# Nanobody substitutions at the surface of a DUF2399 domain

The nanobody covers a surface of a DUF2399 domain-containing protein from Thermoanaerobacterium where short strands, loops and helices meet. Aromatic and aliphatic side chains lie there among acidic and basic ones.

Target sequence: MYTIFEEYRLIDTLESYFDKKLTSLLDMLYKNDTDIYYSGDFDPEGLQIAQRLFKRYPDRFHFWRYDVEDYIKALSDKTLFESRLKMIDKIDTVQLKPLTDKMRLLRKTGYQELIVDDIIKDVLAII

Starting nanobody sequence: DVQLVESGGGLVQPGGSLRLSCAASESISRFIQMAWYRQGPGEQRELVAVIYVSGSTYYADSVKGRFTISRDNAKNMVYLLMSNLRPEDTAVYYCNRNSNYPWGQGTQVTVSS

The two are predicted to dock like this:
Amino acid sequence: MYTIFEEYRLIDTLESYFDKKLTSLLDMLYKNDTDIYYSGDFDPEGLQIAQRLFKRYPDRFHFWRYDVEDYIKALSDKTLFESRLKMIDKIDTVQLKPLTDKMRLLRKTGYQELIVDDIIKDVLAII
Amino acid sequence: DVQLVESGGGLVQPGGSLRLSCAASESISRFIQMAWYRQGPGEQRELVAVIYVSGSTYYADSVKGRFTISRDNAKNMVYLLMSNLRPEDTAVYYCNRNSNYPWGQGTQVTVSS
């Protein structure tokens, strides 16, 4: 699950992947100088989406409520076994390093829905 | 694009204080978050503090209790108040929209006797 916010629009999905339809929309928004904010689940898939978007839109993409403190608030009981932990080895974005380091230490996922109140407060403050 | 210009750095003795400023070329009222990063000699940039549009904040463990981030939307300014400075706080400090690229020039903070 992840949430994308851009120019007063919130895009939320329960999908664990990033399809071409959403990519085409974000490309159009990027071409028109729209800021894109990403918050997602704290797991290998969420991190891969975050890095993909960061690399694709470097000057218009912003991590949103996706830092170590947010991960700690969002901690779940779900264990990340070694094969899933290896998936985060592909994350080479410096801005994500504190988060991947903590995740390797704790070996737990986090759920974005556990920090939804923080996300709502930010949206309400901007509209 | 928005330009962010850092200032307020300098040479200070251990235990001293500095206030860094980040001036934006546009209104910051619509920025969901603003952040300070720092980069010491031979080190990678590290996140120092974040302030969200909601008013909530985040601090790295190394600065928690000593640094305070704030924003003034009316002046288009973000500040980092640094207290009880230590030699390990020596770095170039950058403000950023938490993944904004490219980085600005930064402002040098040197903590030395």
């Amino acid at each position: 699950m992840y949430t994308i916010f851009e120019e007063y629009r919130l895009i939320d999905t329960l999908e664990s992947y990033f399809d071409k339809k959403l990519t085409s929309l974000l490309d159009m928004l990027y071409k028109n100088d729209t800021d894109i904010y990403y918050s997602g689940d704290f797991d290998p898939e969420g991190l891969q989406i975050a890095q993909r978007l960061f690399k694709r839109y470097p000057d218009r993409f912003h991590f949103w409520r996706y830092d170590v403190e947010d991960y700690i608030k969002a901690l779940s009981d779900k264990t990340l076994f070694e094969s899933r932990l290896k998936m985060i080895d592909k994350i080479d974005t410096v801005q994500l390093k504190p988060l991947t380091d903590k995740m390797r230490l704790l070996r737990k996922t986090g759920y974005q829905e556990l920090i939804v109140d923080d996300i709502i407060k930010d949206v309400l403050a901007i509209i | 694009d928005v330009q962010l210009v850092e200032s307020g750095g300098g040479l200070v003795q251990p235990g001293g204080s500095l206030r860094l400023s980040c001036a934006a070329s546009e209104s910051i009222s619509r920025f969901i978050q603003m952040a300070w990063y720092r980069q010491g000699p031979g080190e990678q940039r590290e996140l120092v503090a974040v302030i969200y549009v909601s008013g909530s904040t985040y601090y790295a463990d190394s600065v928690k209790g000593r640094f305070t981030i704030s924003r003034d939307n009316a002046k288009n300014m973000v500040y980092l108040l640094m207290s009880n400075l230590r030699p390990e706080d020596t770095a170039v400090y950058y403000c950023n929209r938490n993944s904004n690229y490219p980085w600005g020039q930064g402002t040098q903070v040197t903590v030395s006797s």

All structures and changes in binding are computational predictions, not laboratory measurements. Residues are numbered sequentially along each chain, not by an antibody scheme. Each variant carries one substitution and is compared with the current lead, initially the starting nanobody.

## CDR2 beside target Arg65 and Asp122

Changing binder serine 54 to lysine gives a predicted loss. Ser54 hydrogen-bonds to target Arg65 and Asp122 and rests against Lys121 and Asp122, whereas the variant cannot be placed reliably on the target. A long, positive side chain may be hard to accommodate so near two basic residues.

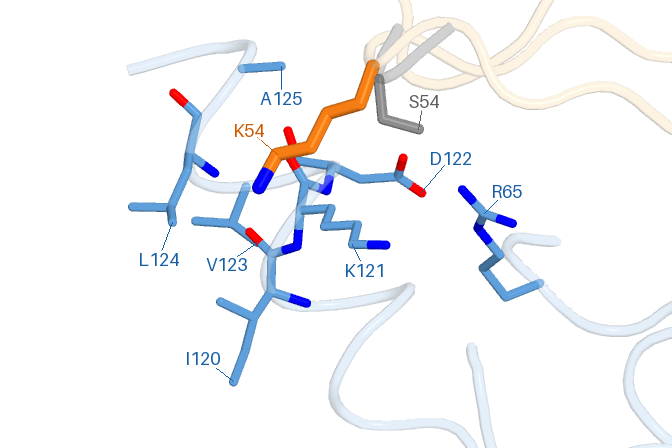
Serine 54 to lysine, overlaid on the earlier pose, with the old side chain in gray, the new one in orange and target residues including Arg65, Lys121 and Asp122 in blue. The close-ups each come from a single predicted structure, whose polar contacts are dashed; the text follows the consensus of the predictions, so the two can differ.

Substitution of binder tyrosine 52 to phenylalanine produces a large predicted gain, and this variant becomes the current lead. Tyr52 lies against target Arg65 and hydrogen-bonds to Asp67; Phe52 gives up that bond and contacts both Arg65 and Asp122. Binder Gln33 moves its hydrogen bond from the backbone of target Phe63 to that of Arg65, and binder Arg30 gains one to target Tyr8. Removing the hydroxyl may let the ring and neighbouring loops settle more favorably.

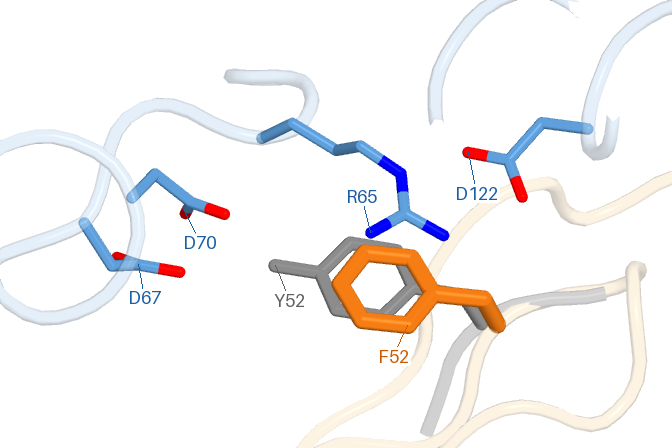
Tyrosine 52 to phenylalanine, with target Arg65, Asp67, Asp70 and Asp122.

## CDR3 and CDR1 along the target's strands

With binder asparagine 98 to proline, computed binding goes down. Both residues contact target Phe63 and share a main-chain hydrogen bond with it, and binder Asn100 adds a bond to the backbone of target Pro58. These contacts do not explain the loss, although proline might strain CDR3.

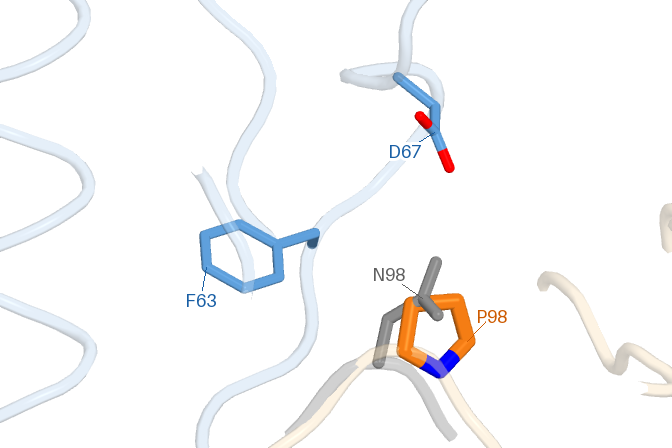
Asparagine 98 to proline, with target Phe63 and Asp67.

In CDR1, isoleucine 32 to phenylalanine leaves predicted binding essentially unchanged and is not retained. Ile32 sits against target Phe5, Tyr37, Trp64, Asp122 and Ile126. The ring keeps these partners except Asp122, which it exchanges for Val123. Binder Arg30 also reaches target Ile126, and the backbone of binder Ser99 bonds to target Gln95. This largely hydrophobic patch appears to accept either nonpolar side chain.

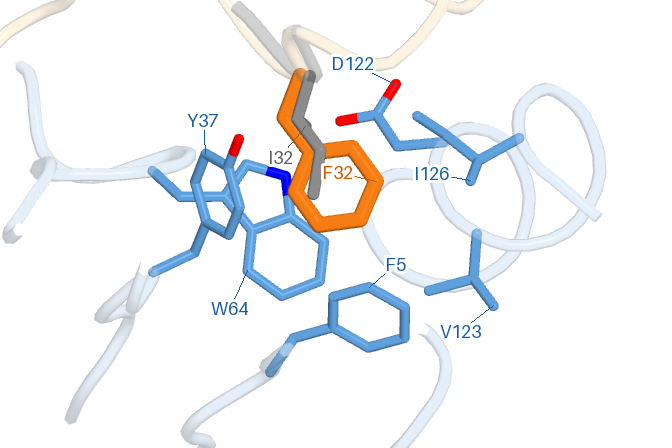
Isoleucine 32 to phenylalanine, with target Phe5, Tyr37, Trp64, Asp122, Val123 and Ile126.

The CDR3 variant serine 99 to glycine is a poorer predicted binder. Ser99 only grazes the target, while Gly99 makes a backbone hydrogen bond to target Gln95. Binder Asn98 gains contact with target His62 but loses its main-chain bond to Phe63, and binder Asn100 trades contact with target Pro58 for a bond to the Phe61 backbone. Glycine's flexibility may let the loop slip along the strand.

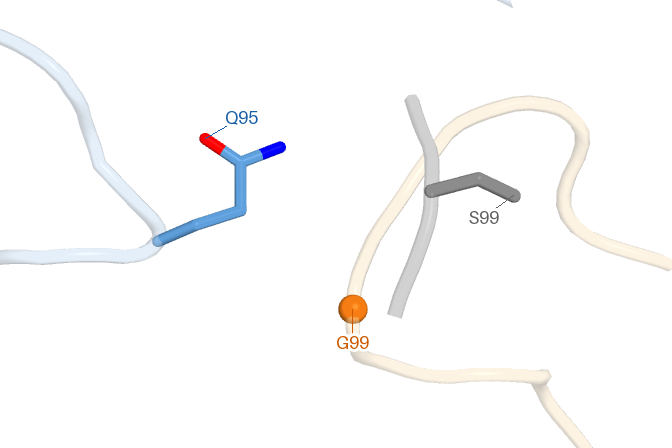
Serine 99 to glycine near target Gln95, with the earlier binder overlaid on the new pose.

## CDR2 and the target's helices

Predicted binding is sharply reduced by changing binder phenylalanine 52 to lysine. The lysine forms salt bridges with target Asp67, Glu69 and Asp70, but lies against the similarly charged Arg65 and lacks the ring's contact with Asp122. Binder Ile32 and Ser54 also lose their packing against target Asp122, and Ile32 parts from target Phe5. The new ion pairs apparently cannot offset the repulsion and looser fit.

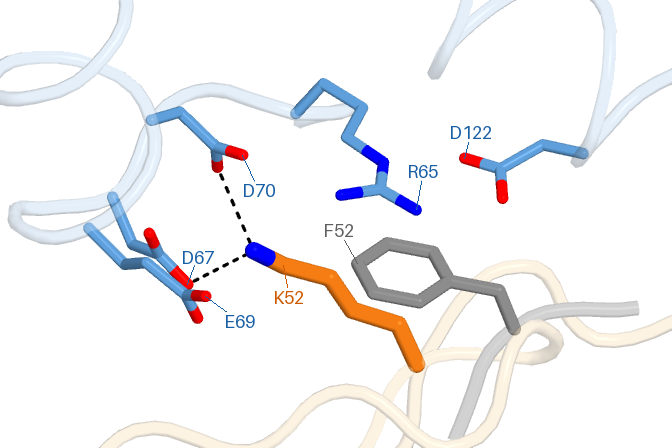
Phenylalanine 52 to lysine, with target Arg65, Asp67, Glu69, Asp70 and Asp122.

Binder valine 53 to threonine brings a large predicted loss. Val53 nestles against target Asp122, Ala125 and Ile126, and no dependable bound arrangement emerges for the variant. Because the two side chains are similar in shape, the likely cost is a hydroxyl replacing a methyl group on a mostly nonpolar surface.

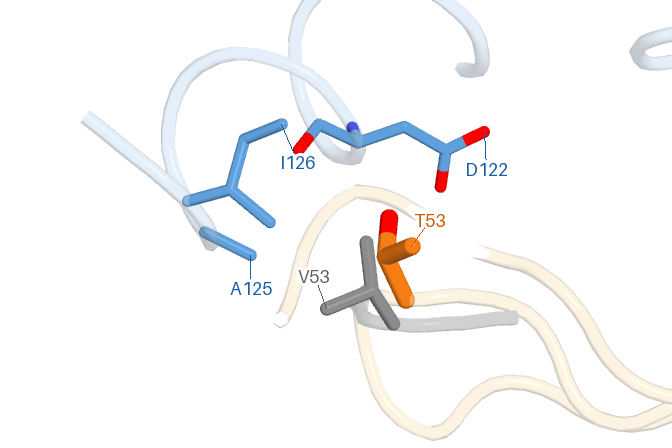
Valine 53 to threonine, overlaid on the earlier pose, with target Asp122, Ala125 and Ile126.

Changing binder tyrosine 58 to isoleucine is expected to hurt badly. Tyr58 hydrogen-bonds to target Asp67 and Asp70 and lies across Glu69 and Asp70. The variant's placement is too uncertain to assign contacts, but isoleucine lacks both the reach and the hydroxyl that seem to suit this acidic patch.

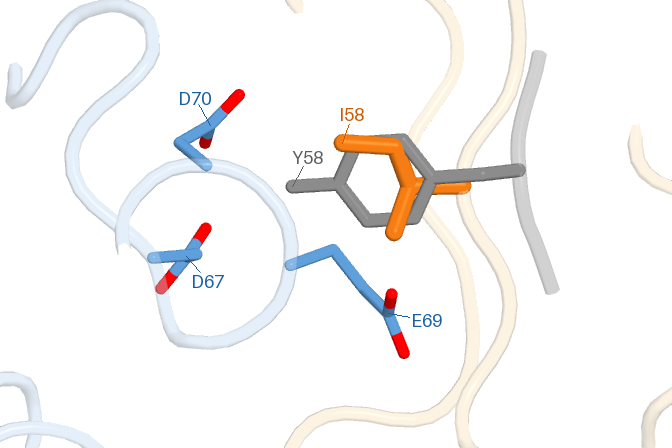
Tyrosine 58 to isoleucine, with target Asp67, Glu69 and Asp70.

## The CDR1 and CDR3 loops

Binder glutamate 26 to aspartate makes no appreciable difference to computed binding, and the current lead stands. Neither residue touches the target consistently, which probably explains why shortening the side chain matters little here.

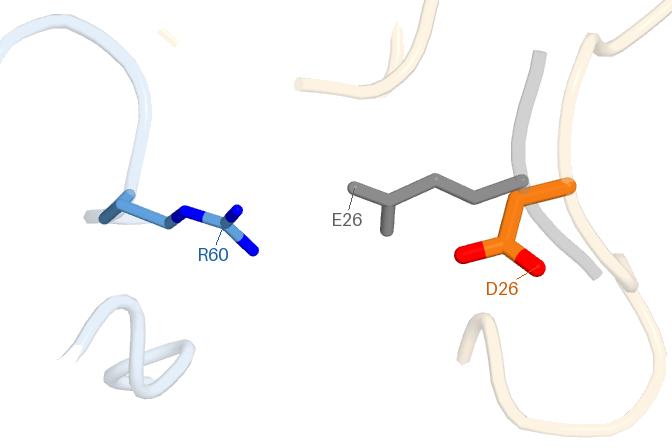
Glutamate 26 to aspartate, with target Arg60.

Predicted binding also holds level with binder arginine 30 to leucine, which is not carried forward. Arg30 contacts and hydrogen-bonds to target Tyr8, whereas leucine leans on Ile126; both bond to target Tyr37 through their backbone. Binder Ile32 loses contact with target Phe5. The new nonpolar contact may roughly balance what is given up.

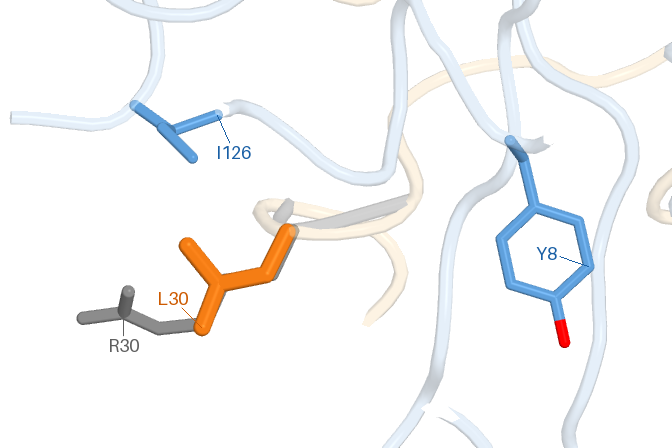
Arginine 30 to leucine, with target Tyr8 and Ile126.

Computed binding falls steeply on changing binder glutamine 33 to tyrosine. Gln33 hydrogen-bonds to target Asp67 and the Arg65 backbone. Tyrosine instead lies against target Tyr37, His62 and Phe63 and bonds to the Phe63 backbone. Although binder Ile32 and Asn98 gain hydrogen bonds, Asn98 loses its main-chain pairing with target Phe63, and binder Asn100 comes away from target Pro58. The bulky ring seems to displace CDR3 from its position on the strand.

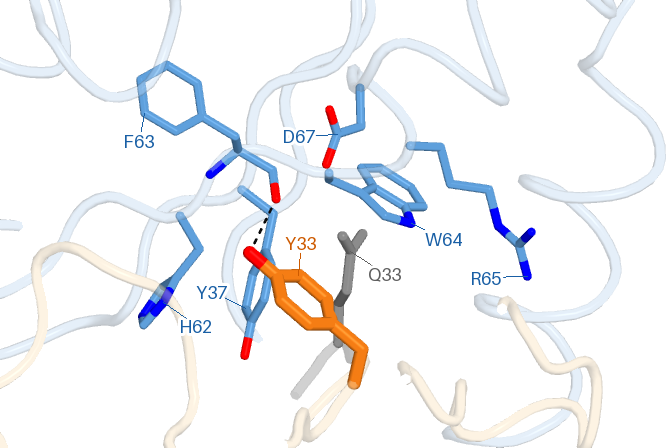
Glutamine 33 to tyrosine, with target Tyr37, His62, Phe63, Trp64, Arg65 and Asp67.

Serine 99 to threonine, in CDR3, yields a much poorer predicted binder. Where serine makes only glancing contact, threonine presses on target Gln95. Binder Asn98 and Tyr101 gain contacts with target His62, but the main-chain bond from Asn98 to target Phe63 disappears, as does the bond from binder Arg30 to target Tyr8. Glycine and threonine both break the same strand pairing, suggesting that serine helps set the shape of the loop.

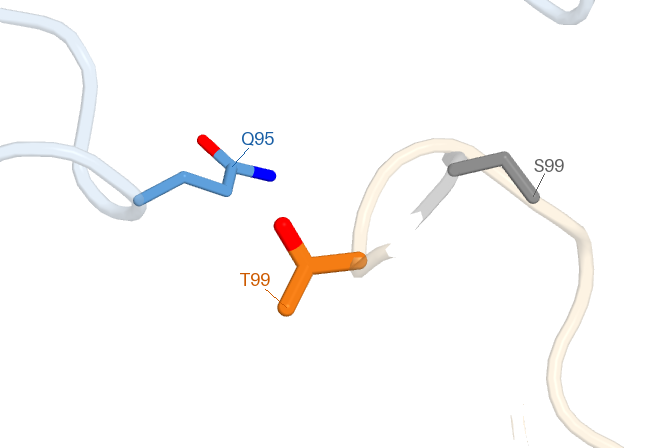
Serine 99 to threonine near target Gln95, with the earlier binder overlaid on the new pose.

## CDR2 and CDR1 at the charged patches

Binder serine 54 to threonine is about neutral for predicted binding, so serine stays. Threonine remains against target Lys121 and Asp122 without serine's hydrogen bond to Asp122, and the binder's framework Tyr37 gains contact with target Gln95. Together with the lysine variant, this suggests that a small, uncharged side chain matters more than that particular bond.

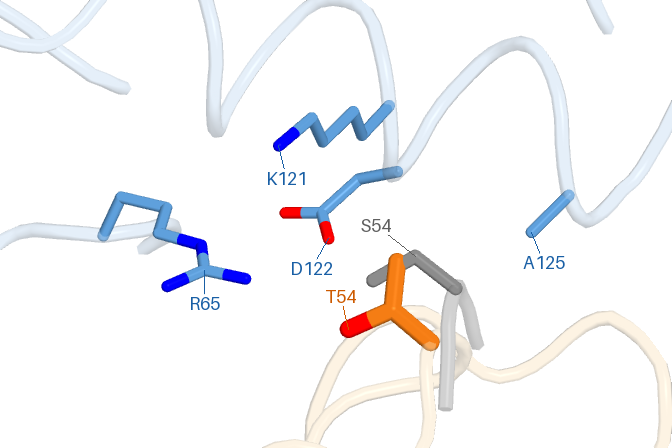
Serine 54 to threonine, with target Arg65, Lys121, Asp122 and Ala125.

Changing binder serine 56 to aspartate improves predicted binding, and the variant, which retains Phe52, becomes the current lead. A hydrogen bond to target Arg65 gives way to salt bridges with both Arg65 and Lys121. Pairing with these basic residues appears to outweigh the nearby negative charge of target Asp118.

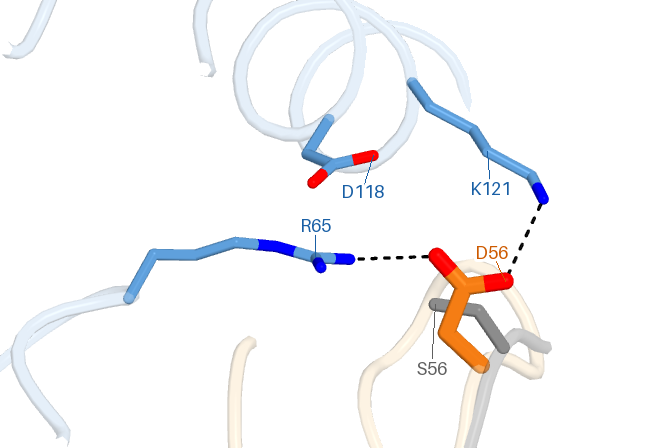
Serine 56 to aspartate, with target Arg65, Asp118 and Lys121.

With binder phenylalanine 31 to methionine, computed binding goes up, and the substitution joins the current lead. Either side chain only brushes target Tyr37, so direct contact does not explain the gain. Binder Glu26 acquires a salt bridge with target Arg60, while binder Tyr101 loses contact with target Asp59. The more flexible methionine may act indirectly by letting CDR1 adjust.

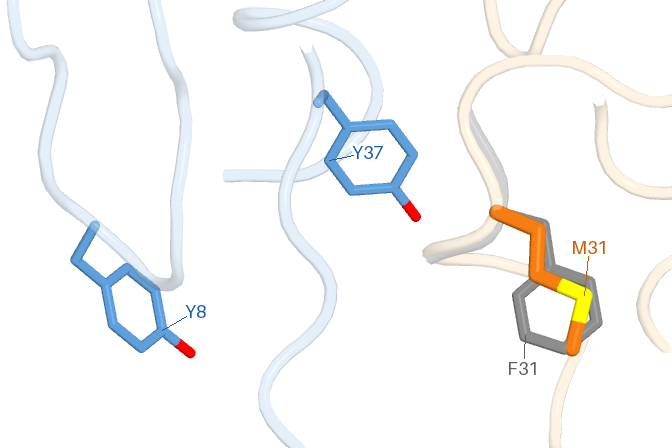
Phenylalanine 31 to methionine, with target Tyr8 and Tyr37.

Binder tyrosine 58 to leucine causes a large predicted loss. In the current lead, Tyr58 spans target Asp67, Glu69 and Asp70 and hydrogen-bonds to Asp70; leucine reaches only Glu69. Binder Asp61 comes close to that same acidic residue, binder Arg30 loses a salt bridge with target Glu7, and binder Gln33 loses its bond to target Asp67. Both aliphatic replacements point to a need for the ring, its hydroxyl or both.

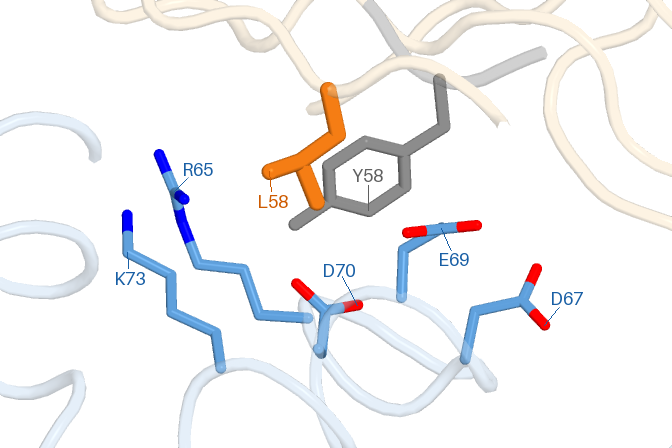
Tyrosine 58 to leucine, with target Arg65, Asp67, Glu69, Asp70 and Lys73.

## The whole interface

The best design combines tyrosine 52 to phenylalanine, serine 56 to aspartate and phenylalanine 31 to methionine. It is a far better predicted binder than the starting nanobody, and its interface is modelled with confidence.

Final nanobody sequence: DVQLVESGGGLVQPGGSLRLSCAASESISRMIQMAWYRQGPGEQRELVAVIFVSGDTYYADSVKGRFTISRDNAKNMVYLLMSNLRPEDTAVYYCNRNSNYPWGQGTQVTVSS

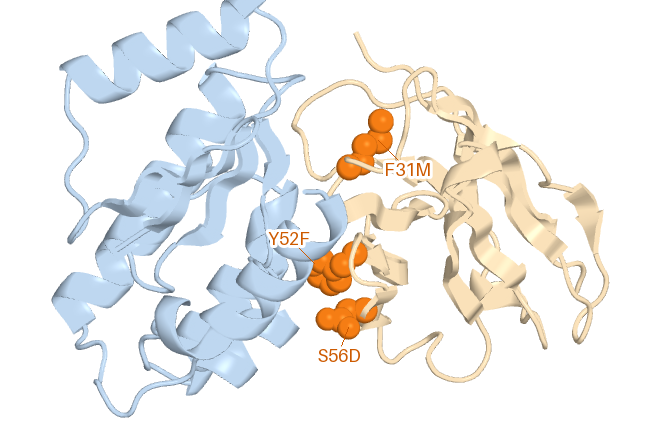
The final complex, with the target in pale blue, the binder in pale orange and the side chains that differ from the start as orange spheres.

The predictions favor a CDR2 closely matched to the target's mixed surface. This means phenylalanine at binder position 52 against target Arg65 and Asp122, nonpolar valine at 53 against target Ala125 and Ile126, and a small, uncharged residue at 54. Aspartate at 56 pairs with target Arg65 and Lys121, and tyrosine at 58 covers the acidic patch around target Asp70.

In CDR1, they favor methionine over phenylalanine at 31, a hydrophobic residue at 32 and glutamine at 33, while positions 26 and 30 tolerate the replacements tried. In CDR3, they favor Asn98 and Ser99, with the main-chain bond to target Phe63 intact. They disfavor lysine at 52 or 54, a hydroxyl at 53, branched aliphatic residues at 58, proline at 98, and substitutions at 33 or 99 that disturb the strand pairing, even when these create new contacts.